# Substitutions in an antibody against a spore coat protein

The target is a spore coat protein from Bacillota.

Target sequence: MLTDQERMNNALKEMLFNEDLMAKKYAAMAQQITDPKIKTMIQNMEQTTRNHYGALSQKMGALGIV

Starting antibody Fv, numbered sequentially along each chain: VH: QVQLLQSGAELVRPGASVTLSCKASGYTFTDYAIHWVKQTPVRGLDWIGAFHPDSPNPASNQKVKGRAILTADKSSSTAYMELRSLTSEDSAVYYCTRRNIIRFSDVWGTGTTVTVSS VL: DVLMTQTPLSLPVSLGGQASISCRSSQSLVGSQGHSFLEWYLQKPGQSPKLLIYKASDRASGVPDRFSGSGSGTDFTLKISRVETEDLGVYYCFQTFMRHRTFGGGTKLEIK

This is the structural model for those sequences.
Amino acid sequence: MLTDQERMNNALKEMLFNEDLMAKKYAAMAQQITDPKIKTMIQNMEQTTRNHYGALSQKMGALGIV
Amino acid sequence: QVQLLQSGAELVRPGASVTLSCKASGYTFTDYAIHWVKQTPVRGLDWIGAFHPDSPNPASNQKVKGRAILTADKSSSTAYMELRSLTSEDSAVYYCTRRNIIRFSDVWGTGTTVTVSS
Amino acid sequence: DVLMTQTPLSLPVSLGGQASISCRSSQSLVGSQGHSFLEWYLQKPGQSPKLLIYKASDRASGVPDRFSGSGSGTDFTLKISRVETEDLGVYYCFQTFMRHRTFGGGTKLEIK
Repeated sequence: MLTDQERMNNALKEMLFNEDLMAKKYAAMAQQITDPKIKTMIQNMEQTTRNHYGALSQKMGALGIV
Repeated sequence: QVQLLQSGAELVRPGASVTLSCKASGYTFTDYAIHWVKQTPVRGLDWIGAFHPDSPNPASNQKVKGRAILTADKSSSTAYMELRSLTSEDSAVYYCTRRNIIRFSDVWGTGTTVTVSS
Repeated sequence: DVLMTQTPLSLPVSLGGQASISCRSSQSLVGSQGHSFLEWYLQKPGQSPKLLIYKASDRASGVPDRFSGSGSGTDFTLKISRVETEDLGVYYCFQTFMRHRTFGGGTKLEIK
């Protein structure tokens, strides 16, 4: 059985899984878009999502969550 | 480009200690945990533990199997594993590997062979 | 500790054939948000292990689509289609659900 800390750590890892999934979806969507204004908007959304992933991952590392 | 360079083979006596090193290059050392894995022909791969170089209290946040002590030196980008009170059961190849929490790629060292002879 | 049981221990295959490797865990590896904390590794002869699959079914970077992972909970499968000589080695499943991570015992893929 997981401790409370292990449950919290796994929940945070699943948030990173979700951020990774969203970034992949934005990237795939951008490849399908031909309108340059919409394509750029989606690429910016992908980058924002990847920045959130990086920030959360760095904080988790500093807390010793591996 | 990203590399984990492991220290050379060790021949040690039962009861002694050994410290294995894993020098990282090609990435920001403090961004990733270093994991250690033991390999023997009989039992295959056995996860030992992990240590994040940026963790303020890493020993209290990790379970380390057996008598292994994990540390890191940020200034040299080197992770260490000390194995204490060695027995013949500790004879194995030991790998270090860099993992992010969840990543679609990994980097492994080439392994360090430890031989404990009585 | 989570016990990871792989079958078979040795798997002879023909080149171009298909291989199927089973991994069973002694407890569920599913997190509260539905993700499976299960990975597959390949260790080729004379090399270090390398990640193939994470989250039970997602291929690592550079892994061909001949490799597919499936399953959830306690039963997981790695399938390899059109087996090539580059696929030979020992395959390990690995759980990251518990803090103390554990590998399966390994499955050696070899040519008939």

All structures and binding effects here are computed and would need confirming by experiment.

## Light-chain G to S at position 31 and K to M at position 55

Light-chain G31 grazes target E14, and light-chain K55 rests against target F17. The variant is predicted to destabilize the complex, so the starting design remains the baseline.

The serine hydrogen-bonds to E14 and the methionine still meets F17, but light-chain Q33, G34 and F37 lose contacts. The new bond may come at the cost of the surrounding loop's fit.

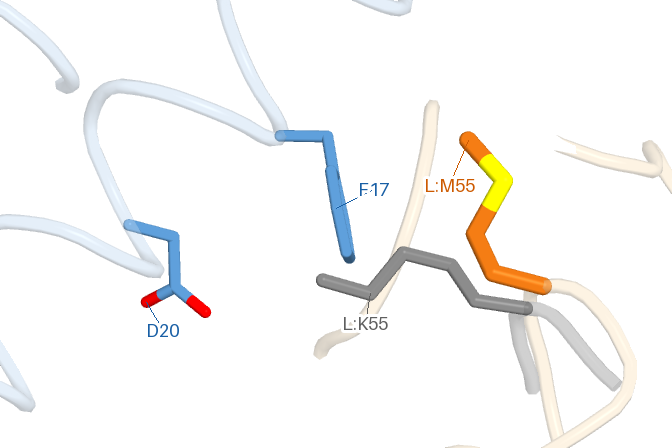
Light-chain K to M at position 55, with the old side chain gray, the new one orange, and target F17 and D20 blue. Each close-up shows one of several predicted models, with close polar atoms joined by dashes; only those that persist from model to model count as bonds in the text.

## Light-chain F to Y at position 37 and T to V at position 96

Light-chain F37 lies against target N10, K13, E14 and F17, along one helix, while light-chain T96 skims N10 and K13. These substitutions are predicted to destabilize the complex greatly and are dropped.

No reliable bound structure emerges, so contacts cannot explain the result.

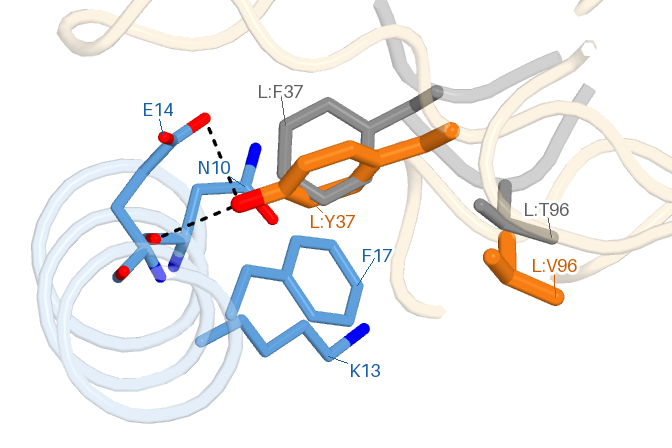
Light-chain F to Y at position 37 and T to V at position 96, beside target N10, K13, E14 and F17.

## Heavy-chain I to P at position 102; light-chain G to A at position 31 and F to L at position 97

Heavy-chain I102 touches target F17, and light-chain G31 hardly reaches target E14. Light-chain F97 meets target L2 and bonds through its backbone to target N10. Together, the substitutions are predicted to stabilize the complex, giving a new baseline.

The proline sits against target Y53, and the leucine preserves the phenylalanine's contacts. The alanine touches E14, which also gains a hydrogen bond from light-chain S32. Proline and alanine both restrict backbone motion more than their predecessors, so steadier loops may contribute, though no substitution can be credited alone.

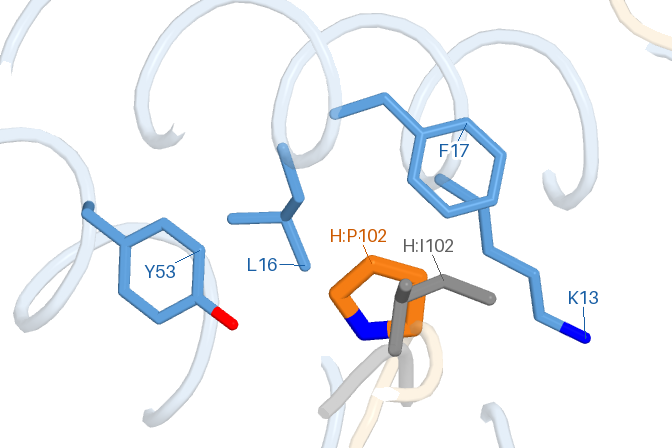
Heavy-chain I to P at position 102, with target K13, L16, F17 and Y53.

## Heavy-chain S to N at position 55; light-chain F to H at position 37

Heavy-chain S55 brushes target G61, A62 and G64, and light-chain F37 covers its patch of target helix. Strong destabilization is predicted, and the baseline stands.

The asparagine bonds to the backbone of target L63 and the histidine to target K13. However, light-chain S32, Q33 and H35 lose hydrogen bonds to target E14 or N18, which may outweigh those gains.

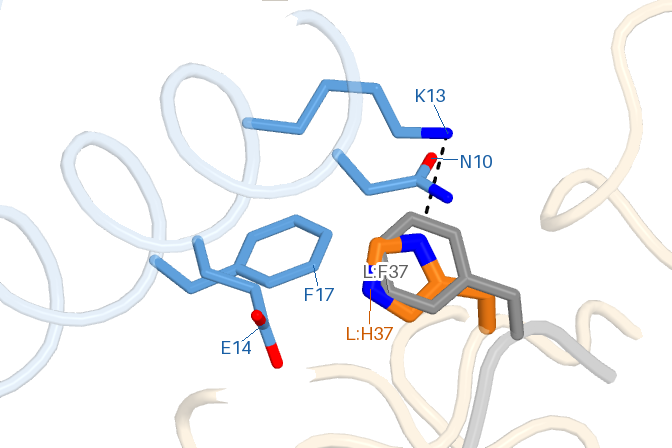
Light-chain F to H at position 37, with target N10, K13, E14 and F17.

## Heavy-chain D to L at position 54; light-chain M to T at position 98

Heavy-chain D54 contacts target A62, while light-chain M98 lies against target M1 and L2. The pair is predicted to stabilize the complex and is carried forward.

The leucine still contacts A62, and the threonine only grazes target L2 and E6. No added contact explains the gain, although a nonpolar side chain may suit the target's alanine better than a charged one.

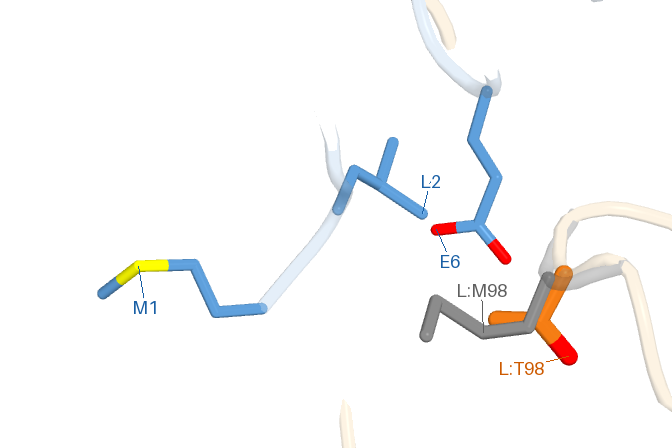
Light-chain M to T at position 98, near target M1, L2 and E6.

## Heavy-chain I to G at position 101 and R to F at position 103

Heavy-chain I101 touches target K13, L16 and F17. Heavy-chain R103 meets target Y53 but sits near the target's likewise positive R50. Predicted stability is essentially unchanged, so the baseline stays.

The glycine merely skims Y53, whereas the phenylalanine spreads over target F17, D20 and Y53. Packing lost at one position may be offset by new packing and less repulsion at the other.

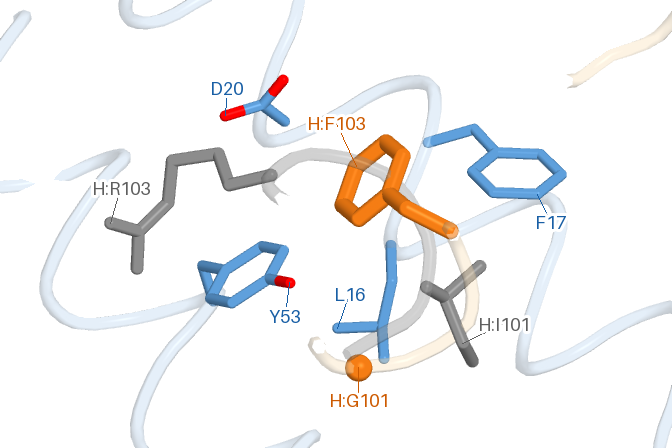
Heavy-chain I to G at position 101 and R to F at position 103, with the old binder overlaid on the new pose near target L16, F17, D20 and Y53.

## Light-chain S to G at position 32 and F to L at position 37

Light-chain S32 bonds to target E14 through backbone and side chain, and light-chain F37 spans target N10, K13, E14 and F17. This variant is predicted to destabilize the complex and is set aside.

The glycine keeps only the backbone bond, and the leucine misses K13 and E14. Either substitution could loosen the modelled hold on E14.

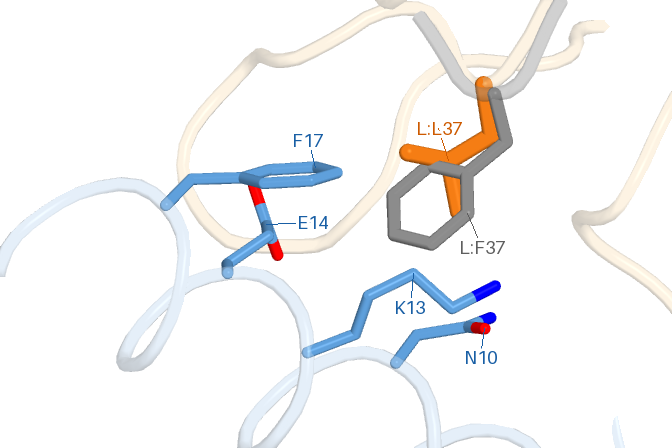
Light-chain F to L at position 37, against target N10, K13, E14 and F17.

## Heavy-chain I to M at position 101 and R to Y at position 103; light-chain F to A at position 37

Heavy-chain I101 and light-chain F37 both contact the helix around target K13 and F17, while heavy-chain R103 touches target Y53. The prediction is a large destabilization, and nothing is kept.

The methionine and tyrosine make only glancing contact, and the alanine has no lasting partner. Light-chain A31, G34 and H35 also lose contacts with target E14, suggesting that the missing ring helps seat their loop.

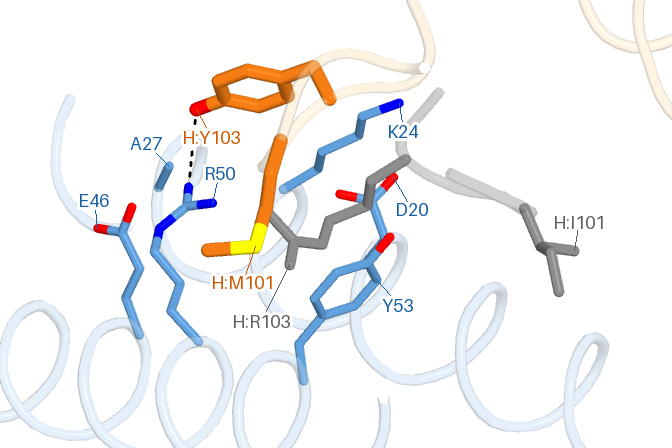
Heavy-chain I to M at position 101 and R to Y at position 103, with the old binder overlaid on the new pose near target D20, K24, R50 and Y53.

## Heavy-chain N to S at position 100; light-chain A to L at position 31 and F to W at position 37

Heavy-chain N100 hydrogen-bonds to target Y53, and light-chain A31 and F37 both press against target E14. The combination is predicted to destabilize the complex severely, leaving the baseline in place.

The serine loses Y53, the leucine reaches target N10 and E14, and the tryptophan retains only target K13 and E14. Light-chain S32 and Q33 lose their bonds to E14, perhaps because the bulkier residues displace the loop.

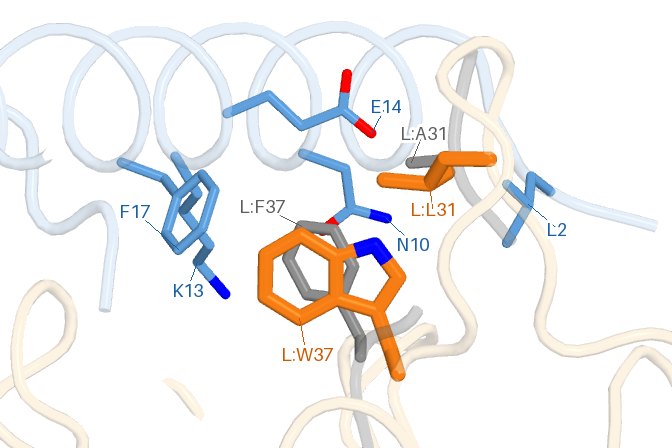
Light-chain A to L at position 31 and F to W at position 37, with target N10, K13, E14 and F17.

## Heavy-chain A to T at position 59 and I to T at position 101

Heavy-chain A59 lightly touches target V66, and heavy-chain I101 rests on target K13, L16 and F17. Little change in stability is predicted, and neither substitution is adopted.

Heavy-chain T59 makes no persistent contact, while T101 keeps target F17 and bonds through its backbone to target Y53. As with glycine earlier, isoleucine's full bulk appears dispensable.

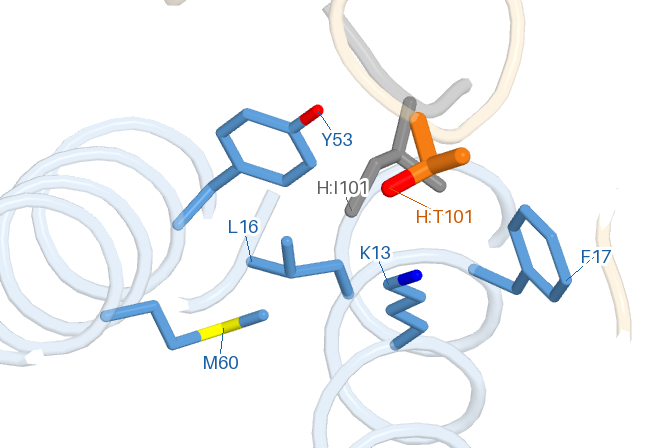
Heavy-chain I to T at position 101, among target K13, L16, F17, Y53 and M60.

## Heavy-chain R to G at position 103; light-chain L to I at position 97

Heavy-chain R103 touches target Y53 close to target R50. Light-chain L97 meets target L2 and makes a backbone bond to target N10. Predicted to stabilize the complex, this variant becomes the baseline.

The glycine has no lasting contact, the isoleucine keeps the leucine's partners, and light-chain Y54 trades a bond to target K24 for packing against target F17. Relief of charge repulsion may help but cannot be the whole explanation, since earlier variants removed this arginine without a net gain.

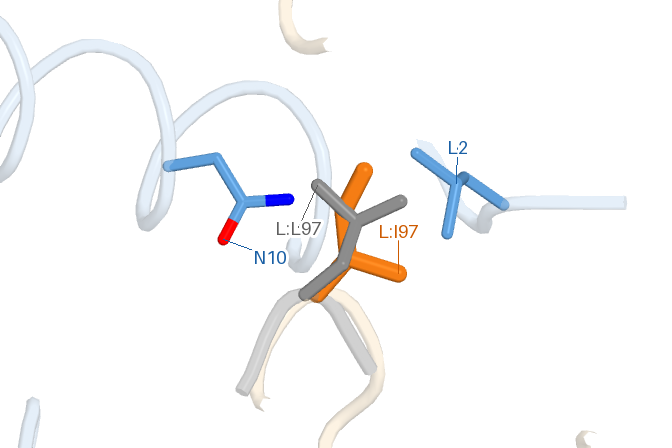
Light-chain L to I at position 97, beside target L2 and N10.

## Heavy-chain L to V at position 54 and P to S at position 56

Heavy-chain L54 rests on target A62, which heavy-chain P56 only brushes. The complex is predicted to be about as stable as before, so the baseline is retained.

The valine touches target G61 as well as A62, and the serine stays peripheral. Either branched nonpolar residue seems adequate at position 54.

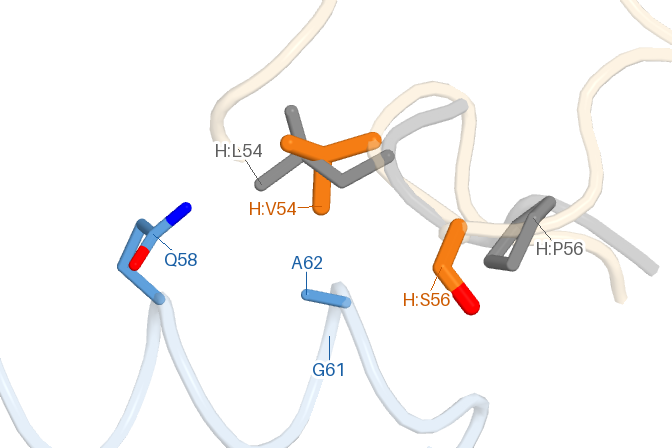
Heavy-chain L to V at position 54 and P to S at position 56, near target Q58, G61 and A62.

## Light-chain Q to T at position 33 and R to A at position 101

Light-chain Q33 bonds to target E14 and N18. Light-chain R101 bonds to the backbone of target V66, despite lying near the target's positive K13. These substitutions are predicted to destabilize the complex sharply and are discarded.

The threonine adds a bond to E14 but loses N18, and the alanine loses V66. Heavy-chain N100 also releases target Y53, and packing around target F17 thins. The longer polar side chains may help align the whole interface.

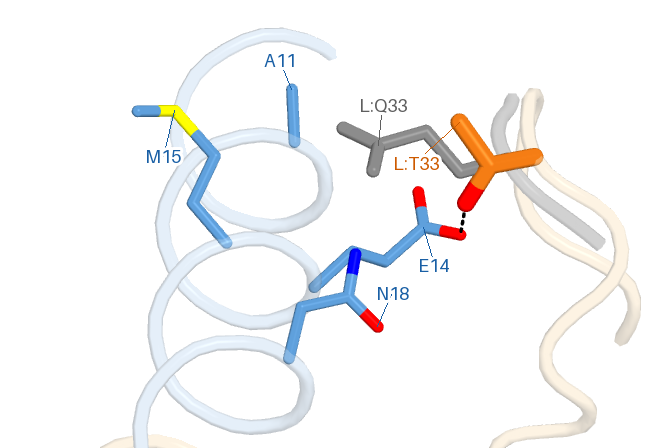
Light-chain Q to T at position 33, with target A11, E14, M15 and N18.

## Heavy-chain P to M at position 102; light-chain F to P at position 37

In the current baseline, heavy-chain P102 nestles among target K13, L16, F17 and Y53, and light-chain F37 covers target N10, K13 and E14. The predicted effect is destabilizing, and the baseline holds.

The methionine exchanges K13 for target D20, the new proline makes no sustained contact, and light-chain H35 loses a bond to E14. Removal of the aromatic ring is again a plausible cause.

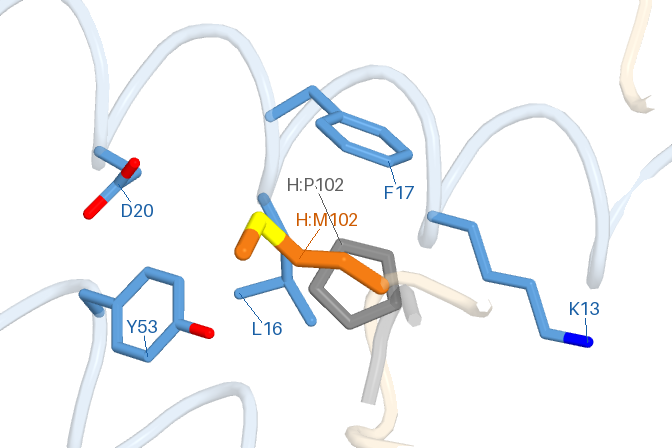
Heavy-chain P to M at position 102, among target K13, L16, F17, D20 and Y53.

## Light-chain Y to D at position 54 and I to H at position 97

Light-chain Y54, a framework residue, leans on target F17, and light-chain I97 contacts target L2 and N10. The pair is predicted to destabilize the complex and is not retained.

The histidine preserves the isoleucine's contacts, but the aspartate leaves F17, and heavy-chain N100 loses its bond to target Y53. Lost aromatic packing, or a more polar neighbor for L2, could be responsible.

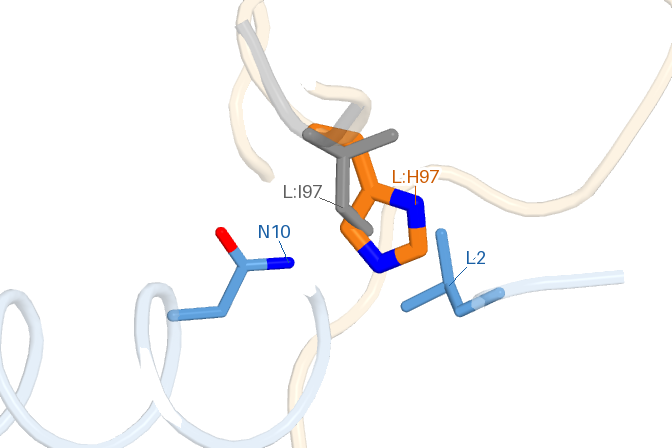
Light-chain I to H at position 97, beside target L2 and N10.

## The resulting design and what the predictions favor

The best design carries heavy-chain L54, P102 and G103 with light-chain A31, I97 and T98. It is predicted to form a far more stable complex than the starting antibody.

Final sequence: VH: QVQLLQSGAELVRPGASVTLSCKASGYTFTDYAIHWVKQTPVRGLDWIGAFHPLSPNPASNQKVKGRAILTADKSSSTAYMELRSLTSEDSAVYYCTRRNIPGFSDVWGTGTTVTVSS VL: DVLMTQTPLSLPVSLGGQASISCRSSQSLVASQGHSFLEWYLQKPGQSPKLLIYKASDRASGVPDRFSGSGSGTDFTLKISRVETEDLGVYYCFQTITRHRTFGGGTKLEIK

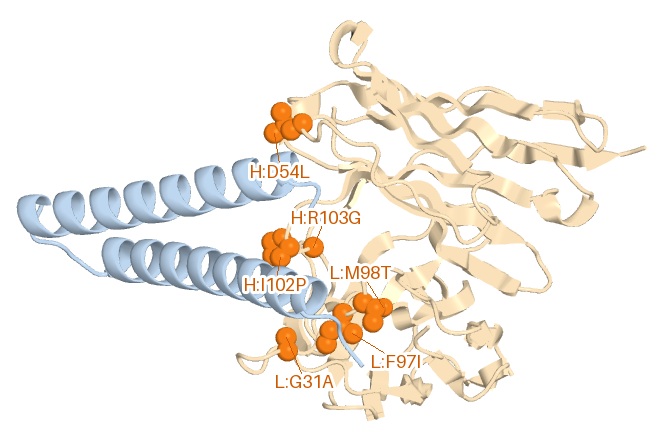
The whole final complex, with the target pale blue, the binder pale orange and side chains that differ from the start as orange spheres.

The predictions favor a light-chain loop at positions 31 to 35 that surrounds target E14 with hydrogen bonds, with a small alanine at 31 and Q33 reaching target N18. They also favor phenylalanine at light-chain position 37. Every variant replacing it fares worse, whether the replacement is smaller, larger or more polar, although each carries other substitutions too.

Around target L16, F17 and Y53, the favored surface is largely nonpolar, built from heavy-chain P102 and F104 and light-chain Y54, with a hydrogen bond from heavy-chain N100. Branched nonpolar residues appear to suit heavy-chain position 54 and light-chain position 97, while heavy-chain position 101 seems more tolerant.

The predictions argue against gaining a hydrogen bond at the expense of the network around target E14, and against removing every arginine that faces a positive charge. The best design does without heavy-chain R103 but keeps light-chain R101, which bonds to target V66.